Design review of an antibody Fv against ribosomal protein L38e

The starting design is a 232-residue Fv with both variable domains resting on the target, archaeal 50S ribosomal protein L38e.

Target sequence: MPIEIHSKEEFLKIAERATECRVKRLKNVVKLKLRTKKYLYTLKVKPEEADEILRNIKVKVVEV

Starting design: VH: EVQLVESGGGLVQPGGSLRLSCAASGFTNGFGYFHWVRQAPGKGLEWVASILLSTGSTSYADSVKGRFTISADTSKNTAYLQMNSLRAEDTAVYYCAREQFGSSSSSSGDYRDYWGQGTLVTVSS VL: DIQMTQSPSSLSASVGDRVTITCRASQSIYHGLAWYQQKPGKAPKLLIYSASILQSGVPSRFSGSRSGTDFTLTISSLQPEDFATYYCQQLYKFPLTFGQGTKVEIK

In silico complex, binder last:
Amino acid sequence: MPIEIHSKEEFLKIAERATECRVKRLKNVVKLKLRTKKYLYTLKVKPEEADEILRNIKVKVVEV
Amino acid sequence: EVQLVESGGGLVQPGGSLRLSCAASGFTNGFGYFHWVRQAPGKGLEWVASILLSTGSTSYADSVKGRFTISADTSKNTAYLQMNSLRAEDTAVYYCAREQFGSSSSSSGDYRDYWGQGTLVTVSS
Amino acid sequence: DIQMTQSPSSLSASVGDRVTITCRASQSIYHGLAWYQQKPGKAPKLLIYSASILQSGVPSRFSGSRSGTDFTLTISSLQPEDFATYYCQQLYKFPLTFGQGTKVEIK
Repeated sequence: MPIEIHSKEEFLKIAERATECRVKRLKNVVKLKLRTKKYLYTLKVKPEEADEILRNIKVKVVEV
Repeated sequence: EVQLVESGGGLVQPGGSLRLSCAASGFTNGFGYFHWVRQAPGKGLEWVASILLSTGSTSYADSVKGRFTISADTSKNTAYLQMNSLRAEDTAVYYCAREQFGSSSSSSGDYRDYWGQGTLVTVSS
Repeated sequence: DIQMTQSPSSLSASVGDRVTITCRASQSIYHGLAWYQQKPGKAPKLLIYSASILQSGVPSRFSGSRSGTDFTLTISSLQPEDFATYYCQQLYKFPLTFGQGTKVEIK
């Protein structure tokens, strides 16, 4: 069961220990999912915010 | 092919105004930013202003707040920089840049960053 | 504001040398850093984004790395066309500040 997070800053901190980021693009929302050793974390953002966040991580990004 | 063409530079007296344009072509989506970056003669790069195309949200360097206004016309794929109350220290080559991310399924390596040729603004008595 | 402290301000090197340029951010910027090359009279050219990802079309002798708030651009074997000025820029938080630049000159 994924843990929902609600801020860019929390997402970026978790991304430091993540192994993969999955990106699901819907009409007006993008779900960014970080896989860590223990948990899957989900952030929901607008499409333009998603791309800004993705420029600040280096983990593997997979579109789903 | 992506191209950015700046125009509107020239010589102006202190206190004067100029409007710069940056016409963009060849982009595959409308996400991302326009930026204005300037470089005074013999000096480094200085970020001036940005506009996020999807929301119209703007940001400015402290050195230009209240004097410069960035805008965009998405129907023309063009960004503008309105420069008012110009000072000698605003003398620089002004570059526009277009920042756009890819959203490909396998990589974040589709980041795109395009620059125009620059337009010279000289503020002199 | 996030300050980017770039060093050295200039260096002299020979073709074939390994060149290292550093930028230090005054606070965490995660991987939100780009490296640019600029030649006289030309617009900057993006080399590296997200601290370590090589832009398409940039030679593999260029690489970027991050350790905390310290960022490094490395040219593994300097070529004649690499004599230029290099800038870092943080892209994490407005204002999007540049380092002061590093001029790489022929020895």

Numbering runs sequentially along each chain, and residues without a VH or VL label belong to the target. No structure or outcome here is measured in a lab; all are computed, with each effect judged from the predicted interface.

The Fv centers on the helix carrying Glu48 to Asn56. VH Leu52 and VH Thr55 lie against Glu48, and VH Phe101 against Asp51 and Glu52. Arg55 forms a salt bridge with VH Glu99 and hydrogen bonds with VL Ser50 and VL Leu91. VL His31 pairs backbones with Asn56 and touches the following loop. On another helix, VL Tyr30 and VL Tyr92 cover Leu12, while VL Arg66 pairs with Glu16. This design is the first template, the running best against which each variant is compared.

1. VH F101K improves predicted binding. The phenylalanine in CDR-H3 lies against acidic Asp51 and Glu52, whereas the lysine, in a shifted pose, packs on Leu54 and Val61 and hydrogen-bonds to the Ile57 backbone. A long aliphatic chain with a polar tip probably suits this mix of nonpolar surface and exposed backbone. VH Phe31 also gains Arg25, and VH Tyr33 gains Asp51 and Arg55, though VL Ser50 loses its bond to Arg55. This becomes the template.

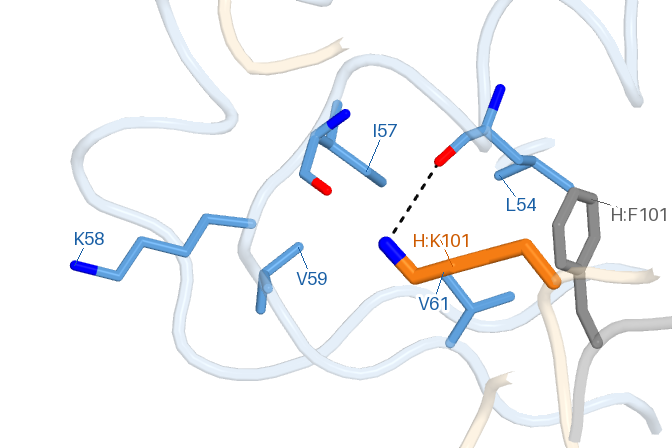
VH F101K near Leu54, Ile57 and Val61, with the old binder overlaid on the new pose, the old side chain gray, the new one orange and target residues blue. The close-ups each come from a single predicted structure, whose polar contacts are dashed; the discussion ignores those that don't recur across predictions.

2. VL S52D is predicted to be deleterious. The CDR-L2 serine only grazes Lys58, and the aspartate forms a salt bridge with it. However, VL His31 loses its backbone bond with Asn56, which may be worth more than the added charge pair. The template stays.

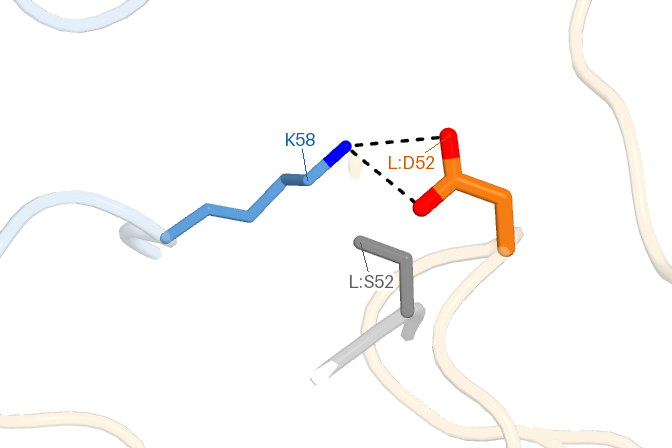
VL S52D beside Lys58.

3. With VH F31Y, predicted binding is unchanged. Either ring packs against Arg25 from CDR-H1, and the hydroxyl adds no evident contact. The template keeps phenylalanine.

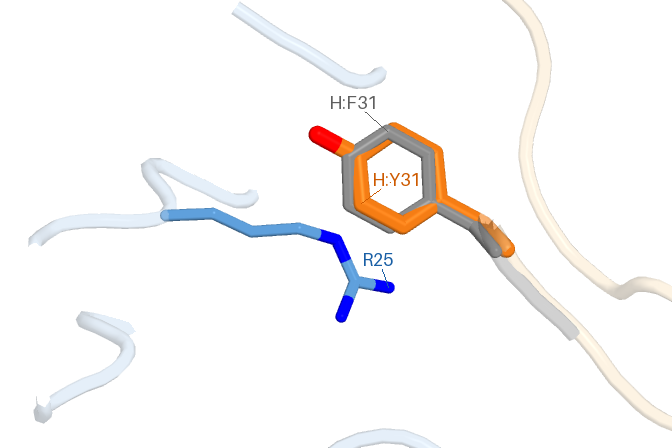
VH F31Y beside Arg25.

4. VH L52T with VH S108H is predicted to bind far worse. In the template, the CDR-H2 leucine rests on Glu48 and Asp51, and the CDR-H3 serine's backbone bonds to Lys60. The model cannot place the variant reliably, so neither a shortened contact nor a crowded loop can be singled out. Both swaps are dropped.

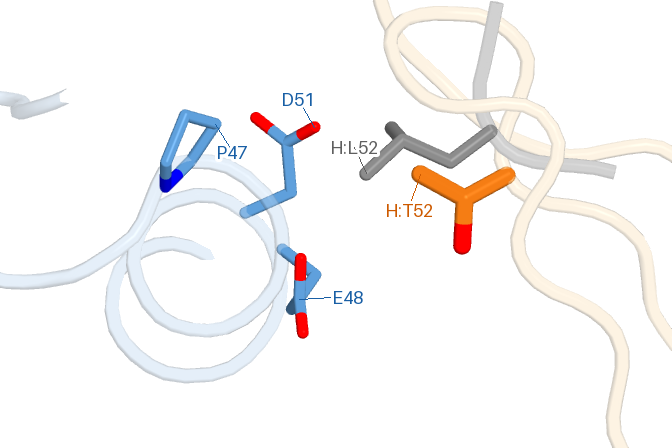
VH L52T near Pro47, Glu48 and Asp51.

5. Predicted affinity is lower with VH D110R. The CDR-H3 aspartate lies against Lys60 and bonds to the Val61 backbone; the arginine bonds to the Leu54 backbone instead and packs on Val61. Despite new hydrogen bonds from VL, VH Tyr33 and VH Leu52 lose their hold on Asp51. Reversing the charge near Lys60 may unsettle the fit, and the aspartate stays.

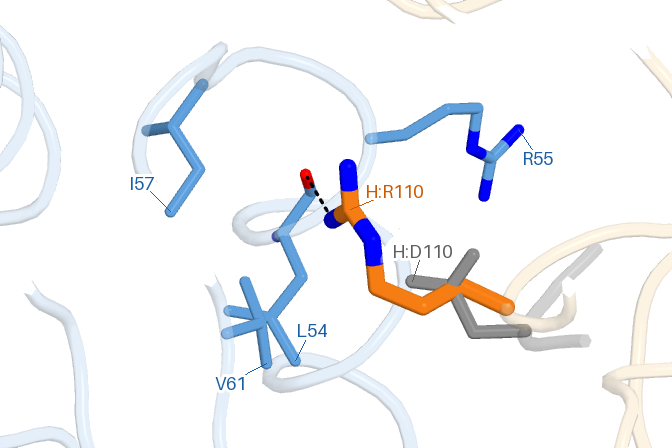
VH D110R near Leu54, Arg55, Ile57 and Val61, with the old binder overlaid on the new pose.

6. VH S106H reduces predicted binding and is set aside. The serine's backbone bonds to Lys60, while the histidine merely brushes Val62. VH Ser103 also loses its backbone pairing with Val61 and Glu63, suggesting that the larger side chain disturbs how CDR-H3 lies along this strand.

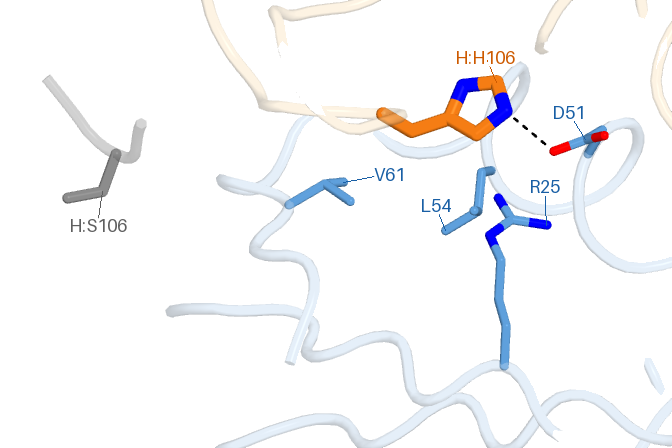
VH S106H with Arg25, Asp51, Leu54 and Val61.

7. VL L96F is much less likely to bind, by the model. The CDR-L3 leucine sits just within reach of Arg55, and the variant has no dependable pose. A rigid ring may crowd the space around that arginine. Leucine is retained.

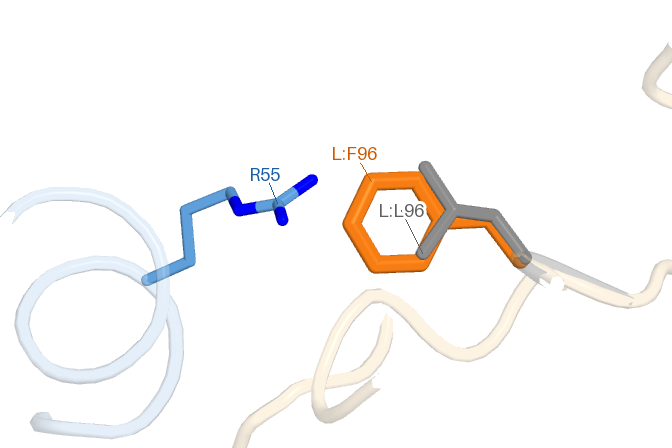
VL L96F beside Arg55, with the variant overlaid on the earlier pose.

8. VH S57I with VL S52N is predicted to bind worse. The isoleucine reaches Glu48 from CDR-H2, where serine has no stable contact, and the asparagine, like the serine it replaces, scarcely meets Lys58. The VL His31 backbone bond with Asn56 disappears, as in variant 2, hinting that VL position 52 influences it. Neither swap is kept.

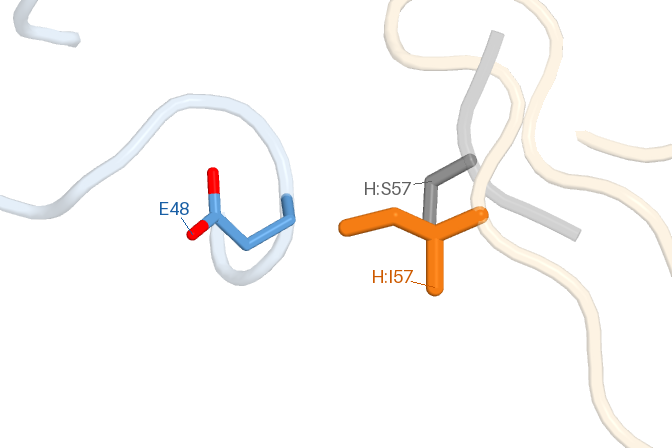
VH S57I beside Glu48.

9. Combining VL Y30W and VL Y92I lowers predicted affinity. The template's CDR-L1 tyrosine covers Leu12, and its CDR-L3 tyrosine lies on Lys8 and Asn56. The variant's placement is too uncertain for contacts to explain the result, and the template stands.

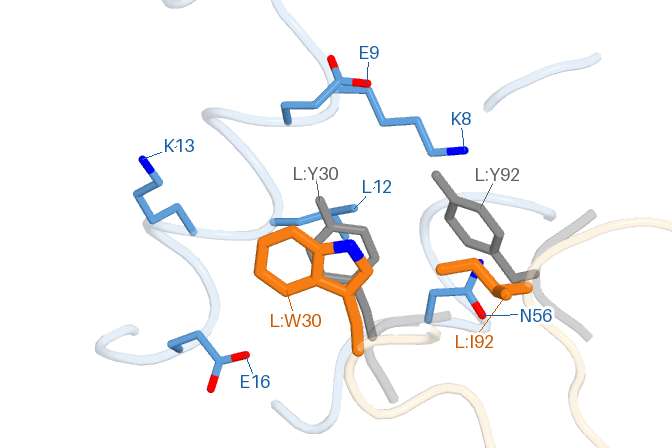
VL Y30W and VL Y92I near Lys8, Leu12, Glu16 and Asn56.

10. Predicted binding is reduced by VH D110N with VL Y30R. The asparagine preserves the aspartate's contacts with Lys60 and Val61, and the arginine still lies on Leu12. VL Ser52 gains a bond to Lys58, but VL His31 loses its bonds to Glu16 and Asn56, and VL Arg66 its salt bridge. These losses cluster around CDR-L1, though either swap could contribute. Both are discarded.

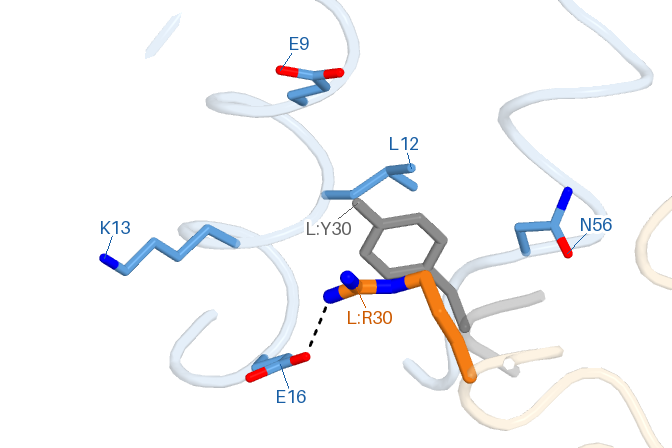
VL Y30R near Leu12, Glu16 and Asn56.

11. VL G32L is predicted to be strongly deleterious. The CDR-L1 glycine sits next to Arg55 and Asn56 with little contact, and the leucine variant yields no trustworthy pose. Having no side chain probably lets the loop approach the helix closely. Glycine stays.

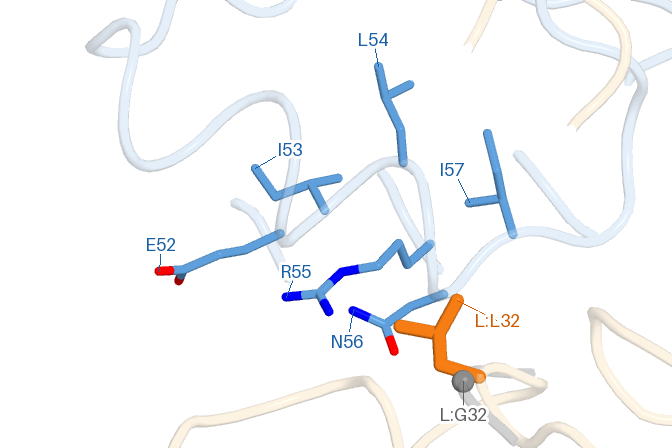
VL G32L near Arg55, Asn56 and Ile57, with the variant overlaid on the earlier pose.

12. Predicted affinity is much higher with VH F31Y plus VL Y92S. VH Tyr31 keeps the packing on Arg25, while VL Ser92 replaces a ring lying on Lys8 and Asn56 with a hydrogen bond to Asn56. VL Tyr30 now reaches Asn56 too, and VH Ser106 bonds to Glu20, although the VL Arg66 salt bridge is lost. Since VH F31Y alone is neutral, the small polar serine likely drives the gain, perhaps helped by the pairing. Both swaps enter the template.

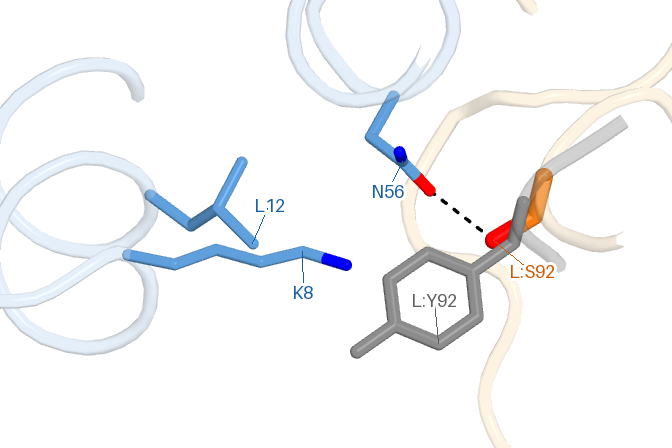
VL Y92S near Lys8, Leu12 and Asn56.

13. VH Y33R with VH E99N is less likely to bind, by the model. The CDR-H1 tyrosine packs on Asp51 and Arg55; the arginine forms a salt bridge with Asp51 but brings positive charge close to Arg55. Meanwhile, the asparagine gives up the glutamate's salt bridge to Arg55, and CDR-H3 loses bonds to Glu20, Lys60 and Val61. Extra VL contacts with Arg55 apparently cannot compensate, so the template holds.

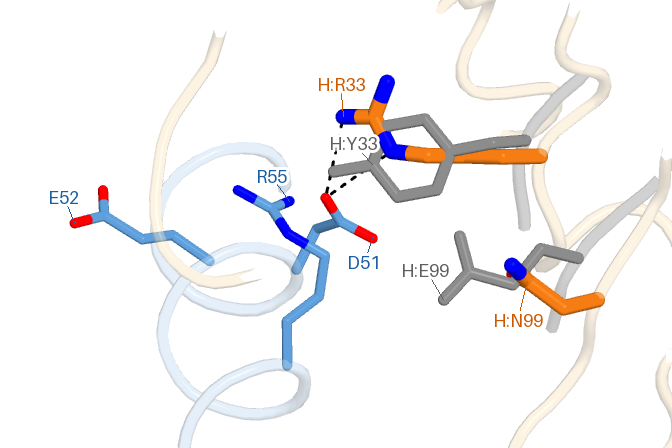
VH Y33R and VH E99N near Asp51, Glu52 and Arg55.

14. The pair VH Y31W and VH T55N is predicted to be deleterious. Tryptophan lies on Glu63 instead of Arg25, and asparagine trades the threonine's packing on Pro47 and Glu48 for a hydrogen bond to Glu48. Either lost contact could matter, and neither swap advances.

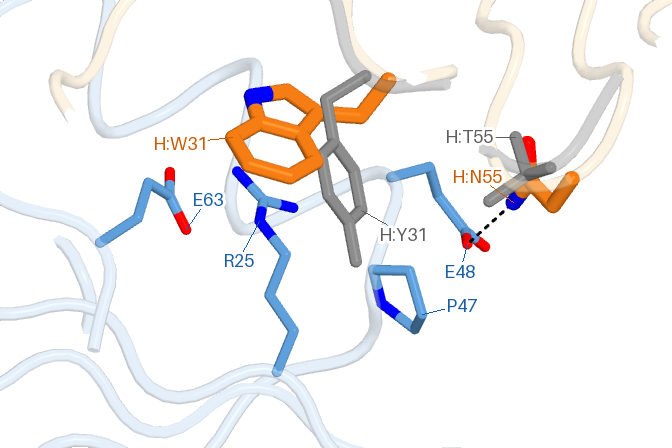
VH Y31W and VH T55N with Arg25, Pro47, Glu48 and Glu63.

15. VH L52S together with VL H31N reduces predicted binding. Serine barely reaches Asp51, where leucine covers both it and Glu48. Asparagine keeps the histidine's bonds to Glu16 and Asn56 but no longer packs on Glu16 or Ile57. VH Ser54 gains a bond to Asp51 and VL Arg66 regains its salt bridge, yet the lost packing seems to count for more. The template is unchanged.

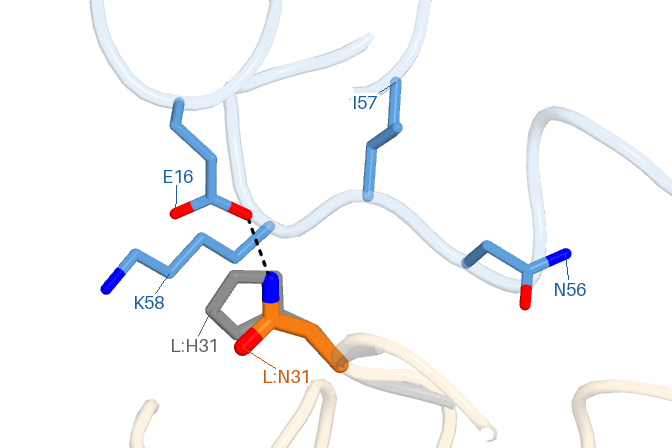
VL H31N near Glu16, Asn56, Ile57 and Lys58.

16. VH T55N with VL H31K is predicted to bind much worse. The lysine forms a salt bridge with Glu16 but lacks the histidine's contacts from Asn56 to Lys58. The pose shifts, taking VH Asn55 to Glu63, away from Pro47 and Glu48. VH Gly102 gains backbone bonds, but VH packing on Arg25 and Asp51 is lost. The swaps' separate effects are unknown, and both are dropped.

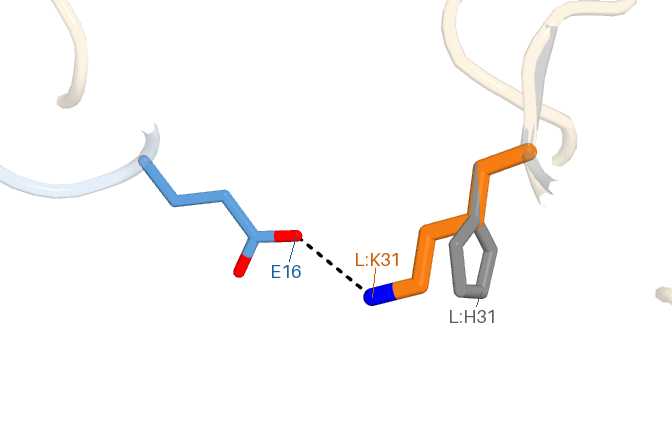
VL H31K beside Glu16, with the old binder overlaid on the new pose.

17. With VH S103Y and VH S108K, predicted affinity is lower. The serines bond through their backbones, the first to Val61 and Glu63 and the second to Lys60. Tyrosine only skims Glu63, lysine finds no lasting partner, and VH Ser106 loses Glu20. Larger side chains again appear to disrupt this loop's fit, and the serines remain.

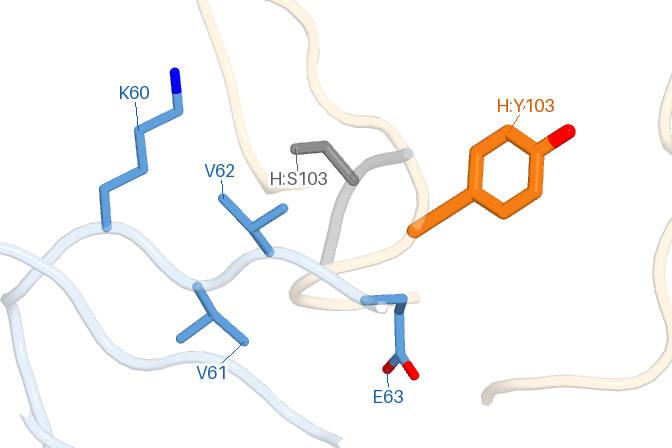
VH S103Y near Lys60, Val61, Val62 and Glu63.

The best design overall is variant 12, carrying VH F31Y, VH F101K and VL Y92S. It is predicted to bind far better than the start, with a confidently modelled interface.

Final design: VH: EVQLVESGGGLVQPGGSLRLSCAASGFTNGYGYFHWVRQAPGKGLEWVASILLSTGSTSYADSVKGRFTISADTSKNTAYLQMNSLRAEDTAVYYCAREQKGSSSSSSGDYRDYWGQGTLVTVSS VL: DIQMTQSPSSLSASVGDRVTITCRASQSIYHGLAWYQQKPGKAPKLLIYSASILQSGVPSRFSGSRSGTDFTLTISSLQPEDFATYYCQQLSKFPLTFGQGTKVEIK

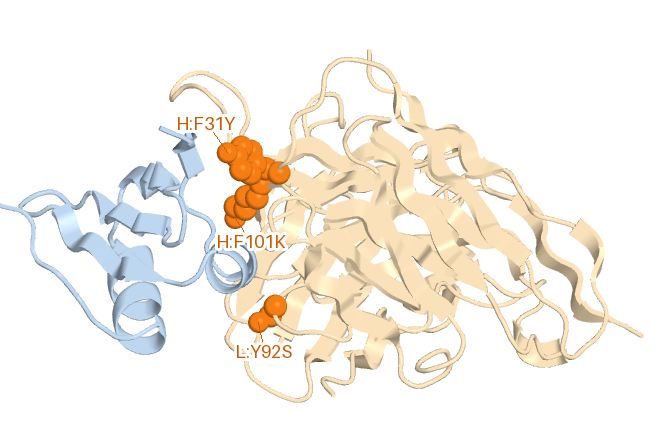
The final complex, with the target pale blue, the binder pale orange and side chains that differ from the start as orange spheres.

The predictions favor a binder that surrounds Arg55 and Asn56 and follows the target's backbone through to Glu63. Arg55 suits an acidic partner at VH 99, with packing from VH Tyr33, VL Leu91 and VL Leu96. Asn56 suits a small hydrogen-bonding residue at VL 92 and backbone pairing with VL His31, which also bridges Glu16 and the Ile57 loop. Lysine at VH 101 reaches the Leu54 and Ile57 backbones while lying on Val61. Serines at VH 103, 106 and 108, with VH Asp110, hold the stretch from Lys60 to Glu63. Around the edges, the favored contacts are phenylalanine or tyrosine at VH 31 on Arg25, VH Leu52 and VH Thr55 on the acidic helix, and VL Tyr30 on Leu12, though several of these preferences rest on paired swaps.

The predictions argue against added bulk at VL 32, VL 96 or the CDR-H3 serines, against positive charge near Arg55 or at VH 110, and against gaining a salt bridge at the cost of backbone hydrogen bonds or close packing.